Researcher: The surface this nanobody covers is a mostly helical, largely hydrophobic patch, edged with charged residues, on an Orc1/cdc6 family replication initiation protein from Natronoarchaeaceae.

The target: MSDVTERLTLLALVCLADQGETPAHAEKVSATCRTQLVDASVDPTDKAVVRRLKRLADTEYVDQTRIDDQSPVGKGNPAYRLAVDVETALEPFVTERQIAKVVESIESDGS

The starting binder: QVQLQESGGGLVQAGGSLRLSCAASGNTSSLWQMGWYRQAPGKEREFVAAIILGRFTLYADSVKGRFTISRDNAKNTVYLQMNSLKPEDTAVYYCASNFNEYWGQGTQVTVSS

In silico complex, binder last:
Amino acid sequence: MSDVTERLTLLALVCLADQGETPAHAEKVSATCRTQLVDASVDPTDKAVVRRLKRLADTEYVDQTRIDDQSPVGKGNPAYRLAVDVETALEPFVTERQIAKVVESIESDGS
Amino acid sequence: QVQLQESGGGLVQAGGSLRLSCAASGNTSSLWQMGWYRQAPGKEREFVAAIILGRFTLYADSVKGRFTISRDNAKNTVYLQMNSLKPEDTAVYYCASNFNEYWGQGTQVTVSS
Repeated sequence: MSDVTERLTLLALVCLADQGETPAHAEKVSATCRTQLVDASVDPTDKAVVRRLKRLADTEYVDQTRIDDQSPVGKGNPAYRLAVDVETALEPFVTERQIAKVVESIESDGS
Repeated sequence: QVQLQESGGGLVQAGGSLRLSCAASGNTSSLWQMGWYRQAPGKEREFVAAIILGRFTLYADSVKGRFTISRDNAKNTVYLQMNSLKPEDTAVYYCASNFNEYWGQGTQVTVSS
């Protein structure tokens, strides 16, 4: 089960991939969450986005790219891209078993 | 909290068309995903169509070319245009949003032969 920040992070990578702007460093992914997810006033921290990128890179859907001699600066920060096409990357969000949880689960989380 | 209300279901003959609507209300300021699922009697609920970020559309293979999903952002409403309906499209159709965290009550679509 992925949280909202992880889902938003993946959607930001989808936007960047669609625009031909991957592989992308975490800073650009974080900025994409803030600027291109048009309905969002959500503002996840850069650290939260980095954590989700690392988790996503452990899946079949996202690759972490090594930054070797192609970068003149050699920043050392990893870059991320989709390892699958956009439609494939989006399928888990429409086919996840969350449907069953909504029907059966009632959780009190008042604060 | 978001509430979803489906409308537009009904009885239609095979080959006919229906347009379903899903209106979102409540705290709707950040709806990134809206979509449609359906459940026929005795079957598991299945994905039909989704629109994500107002631009990326996905469809189940069984409905491609016949169904079209669209969104009116100003009204926070998503539509499912269903053409060339078949008896096997008979089901309760559910609207869902925000990564399937919010669900409507469902609207019945019945396609007679």

Modeller: All structures and outcomes here are computed, with no experimental confirmation. Numbering runs sequentially along each chain, not by an antibody scheme. Substitutions are always in the binder, and the residues they contact are the target's. Each candidate is compared with the template, the best design so far.

Researcher: Take W32→V with F56→R. In CDR1, W32 grazes the target's L37; in CDR2, F56 lies against V14, D18, V86 and L90.

Modeller: The candidate scores below the template, with no reliable binding pose. Arginine may suit that mostly nonpolar patch poorly, but losing either ring could be responsible.

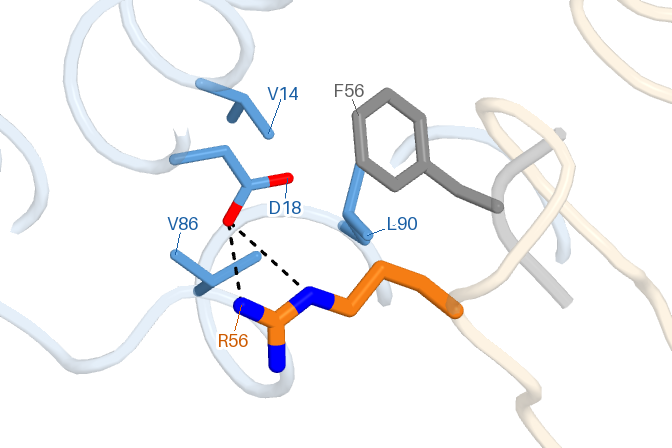
F56→R beside target V14, D18, V86 and L90, with the old side chain gray, the new one orange and target residues blue. The close-ups each come from a single predicted structure, whose polar contacts are dashed; the description keeps to bonds found in a majority of the models.

Researcher: What about N98→W in CDR3? N98 has no consistent contact.

Modeller: It scores about level. The binder repositions, W98 meets D39 and W32 leans on L37, for no net benefit.

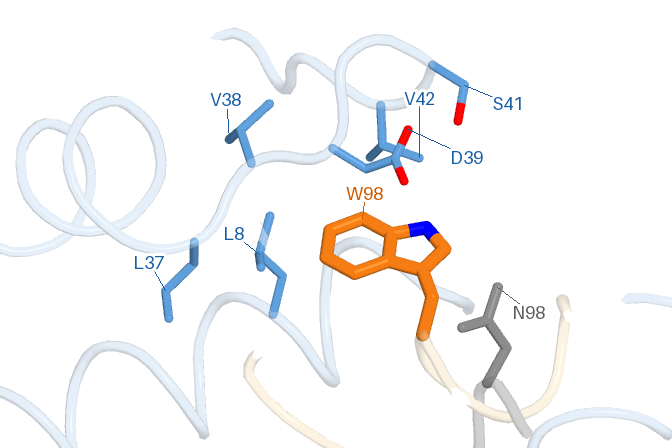
N98→W near target L37, V38 and D39.

Researcher: And R55→M with F56→N? R55, in CDR2, forms a salt bridge with D18, which F56 also touches.

Modeller: That falls far below the template, and no dependable pose emerges. Losing both the charge pair and the ring's nonpolar surface may loosen the loop.

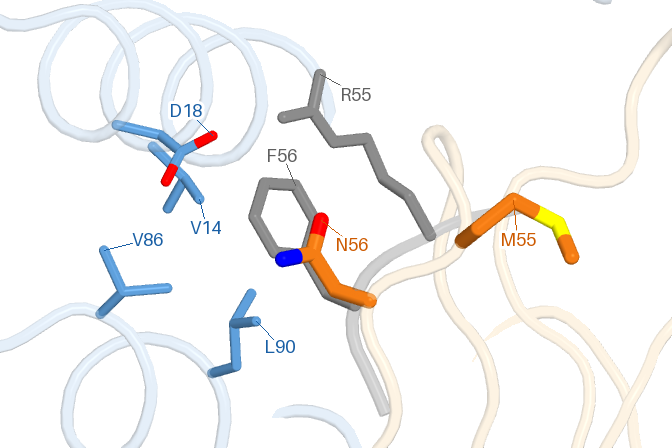
R55→M and F56→N, overlaid on the earlier pose, with target V14, D18, V86 and L90.

Researcher: Suppose Q33→Y joins N98→E. Q33, in CDR1, brushes F93 and V94, while N98 lacks a lasting partner.

Modeller: The score hardly moves. Y33 rests on V94 and E98 makes a backbone hydrogen bond with R97, but together they bring no advantage.

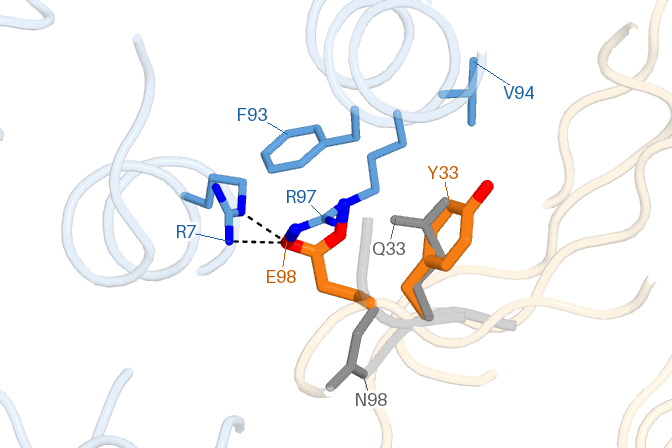
Q33→Y and N98→E with target R7, F93, V94 and R97.

Researcher: How does R55→Q fare, at the salt bridge to D18?

Modeller: It scores on a par with the template. Q55 hydrogen-bonds to D18, suggesting a neutral donor can replace the charge. Elsewhere, binder N100 meets V102, and binder E44 nears the like-charged E96.

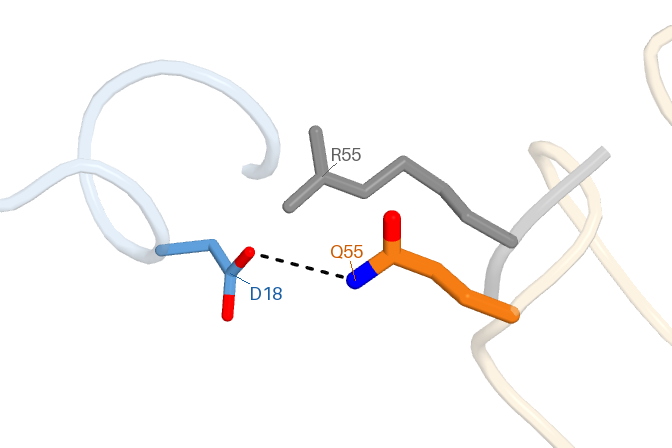
R55→Q with target D18.

Researcher: What of L53→G? This CDR2 leucine sits against L11 and L37.

Modeller: It scores below, without a trustworthy pose. Glycine removes the side chain covering those leucines and makes the loop more flexible; either could hurt.

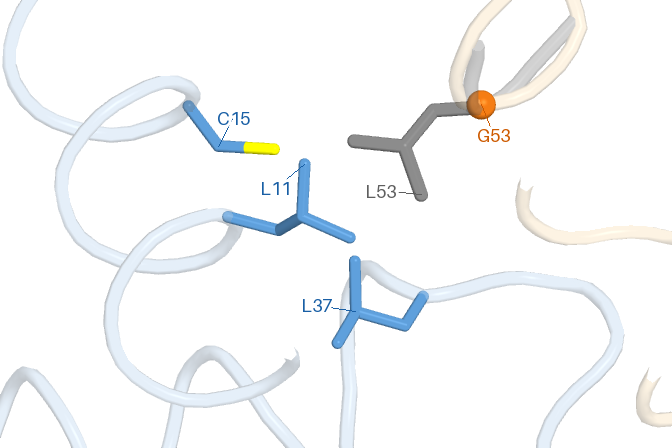
L53→G, overlaid on the earlier pose, with target L11, C15 and L37.

Researcher: Consider A50→W with F99→K. A50, in CDR2, just reaches V94; F99, in CDR3, presses against R7 and F93.

Modeller: This lands far below, with its placement uncertain. Tryptophan may crowd the interface, and lysine would trade a ring for a positive charge near R7. Their effects can't be separated.

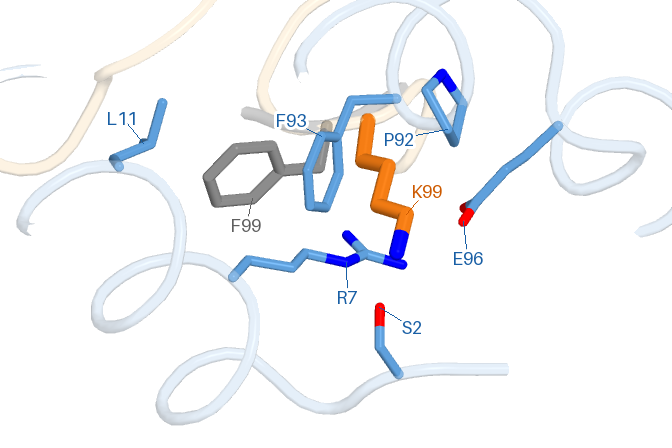
F99→K, overlaid on the earlier pose, with target R7, L11 and F93.

Researcher: And L31→M, at a CDR1 position with no regular contact?

Modeller: The two designs score alike. M31 finds no partner either, which probably explains the tie.

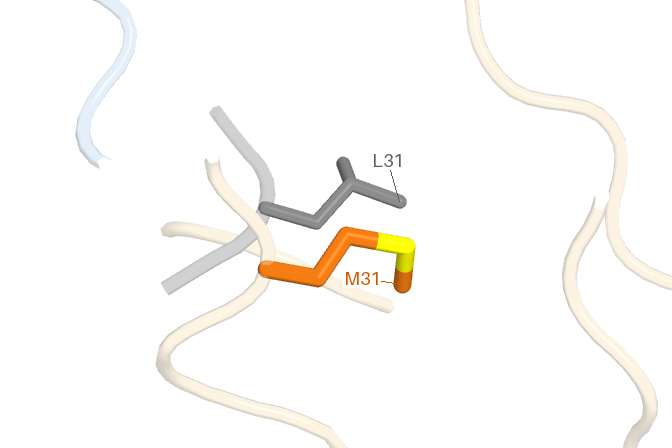
L31→M, with no target residue close enough to draw.

Researcher: Now W32→R with N100→V. W32 skims L37, and N100, in CDR3, lightly touches F93, V94, Q98, I99 and V102.

Modeller: Again the score is about even. R32 lies along L8 and L11, hydrogen-bonds to the L37 backbone and forms a salt bridge with D39; V100 meets Q98. The cost of burying charged groups may offset the new contacts.

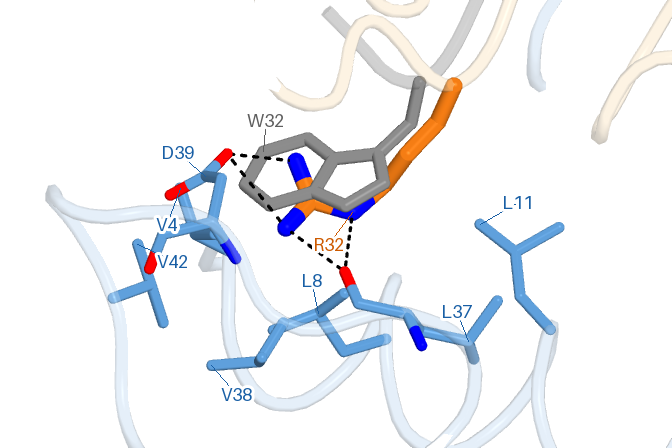
W32→R with target L8, L11, L37 and D39.

Researcher: How about L31→R with I52→L? L31 has no fixed partner, and I52, in CDR2, rests on L90.

Modeller: It scores neither above nor below. The binder settles differently: L52 meets F93, W32 lies against L37 and hydrogen-bonds to its backbone, and R31 stays unengaged. Leucine seems a tolerable stand-in for its isomer.

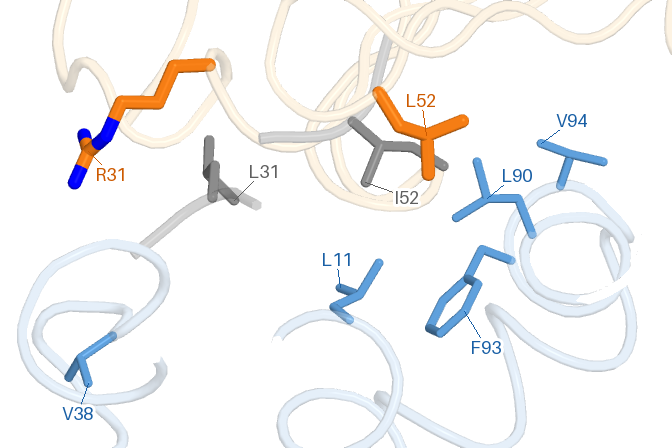
L31→R and I52→L with target V38, L90 and F93.

Researcher: Take Q33→V with F56→V. Q33 grazes F93 and V94; F56 covers V14, D18, V86 and L90.

Modeller: The pair scores below the template and yields no convincing pose. Valine may be too short to replace the ring, though position 33 could contribute.

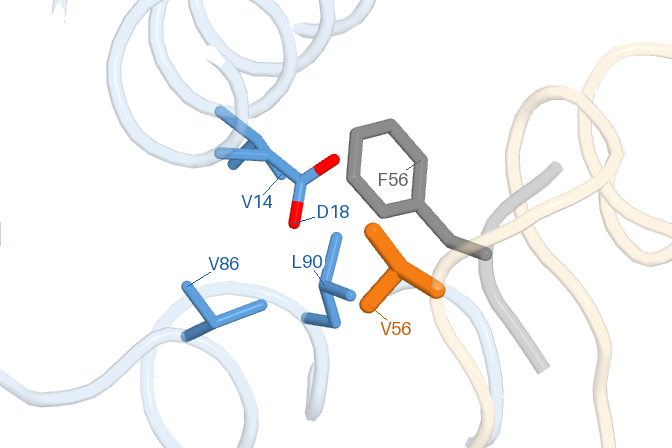
F56→V with target V14, D18, V86 and L90.

Researcher: And L53→G with N100→Y? L53 contacts L11 and L37, while N100 sits loosely by F93 and its neighbours.

Modeller: Here the score drops far below, with no clear docking position. Glycine already hurts alone, and the bulky tyrosine may add to the damage.

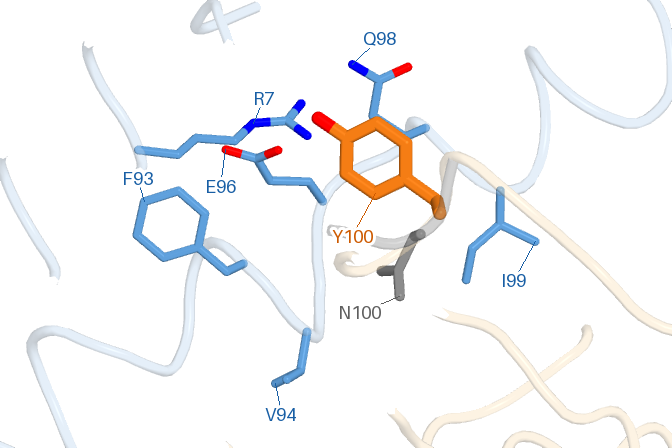
N100→Y, overlaid on the earlier pose, with target F93, V94, Q98 and I99.

Researcher: What about I52→L with F56→L, two residues that both touch L90?

Modeller: That scores far below, and the pose is unresolved. Since L52 is tolerated in another pairing, suspicion falls on L56. Hydrophobicity alone may not replace a flat ring.

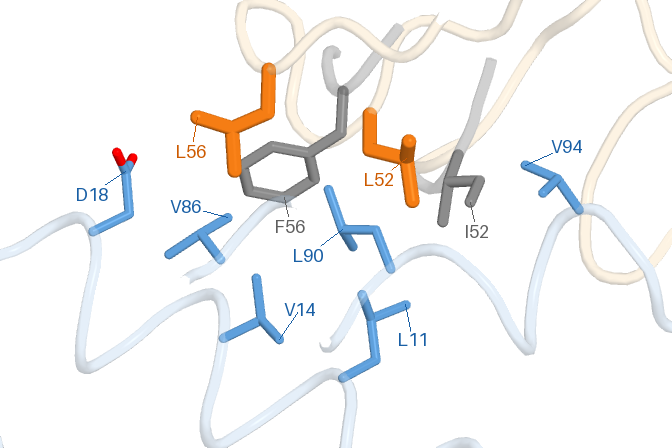
I52→L and F56→L with target V14, D18, V86 and L90.

Researcher: Suppose R55→L accompanies F99→L. R55 pairs with D18, and F99 lies against R7 and F93.

Modeller: It comes in below the template, lacking a credible pose. Leucine can neither hydrogen-bond to D18 nor offer F93 an aromatic face, and either loss might matter.

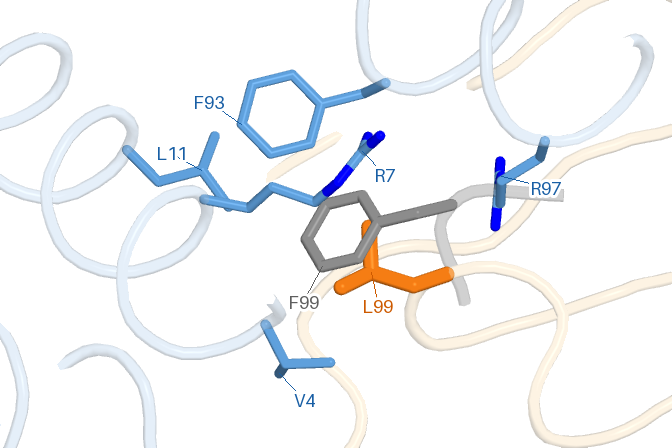
F99→L with target R7, L11 and F93.

Researcher: Then L31→I with F56→H? L31 has no steady partner; F56 lies over V14, D18, V86 and L90.

Modeller: This scores above and becomes the template. H56 keeps contact with D18, V86 and L90 and hydrogen-bonds to D18, while binder L53 gains V14. I31 remains unengaged, so a flat ring that also donates a hydrogen bond is the likelier cause, though neither substitution is isolated.

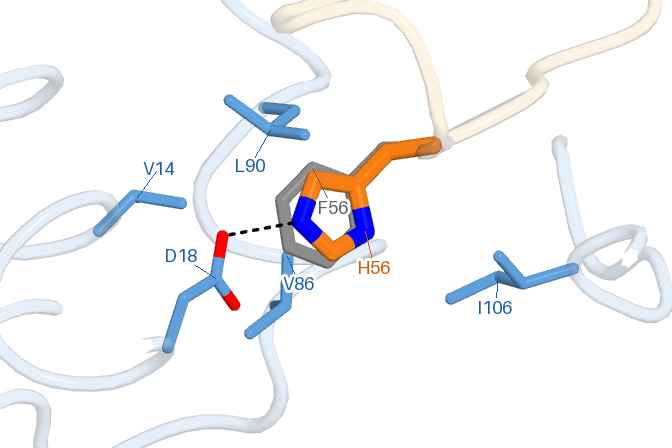
F56→H, with the old binder overlaid on the new pose, beside target V14, D18, V86 and L90.

Researcher: What does N100→L do? In this template, N100 only brushes F93 and Q98.

Modeller: It scores above, so L100 is carried forward. The binder adjusts its position, and leucine nestles against E96 and I99. It plausibly offers more nonpolar reach than asparagine or valine without tyrosine's bulk.

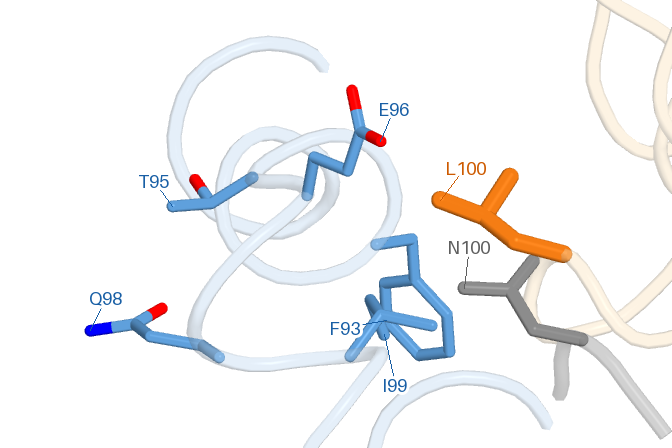
N100→L with target F93, E96, Q98 and I99.

Researcher: Consider I52→Y with L53→R. I52 contacts L90, and L53 now touches L11, V14 and C15.

Modeller: The candidate scores far below, with no reliable placement. A larger ring and a charge probably fit this nonpolar surface badly, though the blame can't be divided.

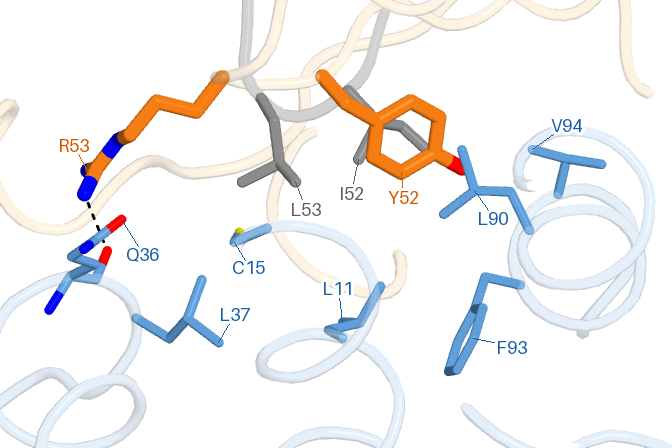
I52→Y and L53→R with target L11, C15, L90 and F93.

Researcher: And S30→F with Q33→M in CDR1? S30 grazes V38, and Q33 now hydrogen-bonds to the F93 backbone.

Modeller: It scores above the template, and both substitutions stay. F30 spreads across Q36, L37, V38 and D39, while M33 gives up the hydrogen bond and only skims F93 and V94. Binder W32 gains a hydrogen bond to the L37 backbone, and binder E101 no longer sits near the like-charged D39. The ring's added coverage may drive the gain, but it isn't tested alone.

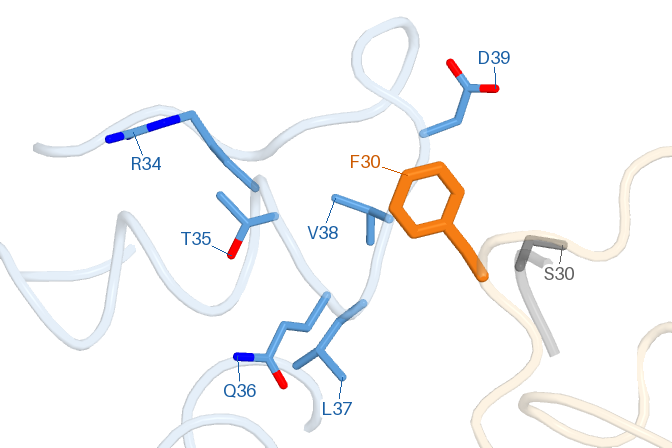
S30→F with target Q36, L37, V38 and D39.

Researcher: Which design comes out best overall?

Modeller: That one, carrying S30→F, L31→I, Q33→M, F56→H and N100→L. It scores far above the start, with a confidently predicted interface.

Its sequence: QVQLQESGGGLVQAGGSLRLSCAASGNTSFIWMMGWYRQAPGKEREFVAAIILGRHTLYADSVKGRFTISRDNAKNTVYLQMNSLKPEDTAVYYCASNFLEYWGQGTQVTVSS

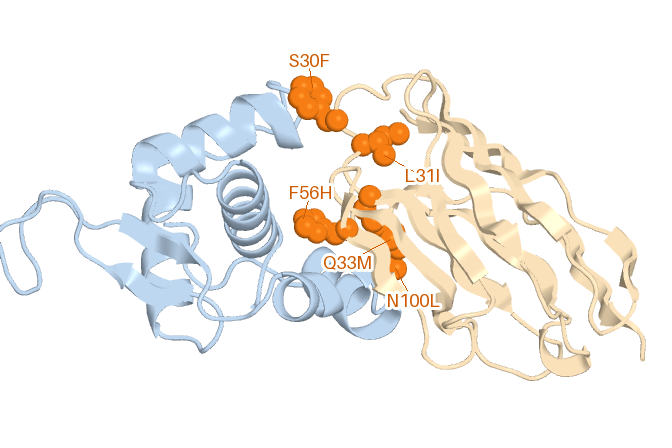
The final complex, target pale blue and binder pale orange, with side chains that differ from the start as orange spheres.

Researcher: So what does this target want from a binder?

Modeller: The predictions favor nonpolar coverage with a few well-placed hydrogen bonds. In CDR2, that means aliphatic residues at 52 and 58 against target L90, and leucine at 53 against L11, V14 and C15. Position 56 prefers a flat ring, with histidine also bonding to D18, and 55 accepts arginine or glutamine beside that same acid.

In CDR1, they favor an aromatic at 30 over the target's Q36 to D39, and a large side chain at 32 that can hydrogen-bond to the L37 backbone. In CDR3, they favor phenylalanine at 99 against target R7 and F93, and leucine at 100 against E96 and I99. From the binder's framework, Y37 and F47 engage target V94, and R45 and W103 engage E96, though none of them is varied. Binder positions 31 and 98 look permissive.

The clearest thing to avoid is glycine at 53. On weaker evidence, from paired substitutions, the predictions also disfavor losing the rings at 56 or 99, putting bulky aromatics at 50, 52 or 100, and placing a charge at 53.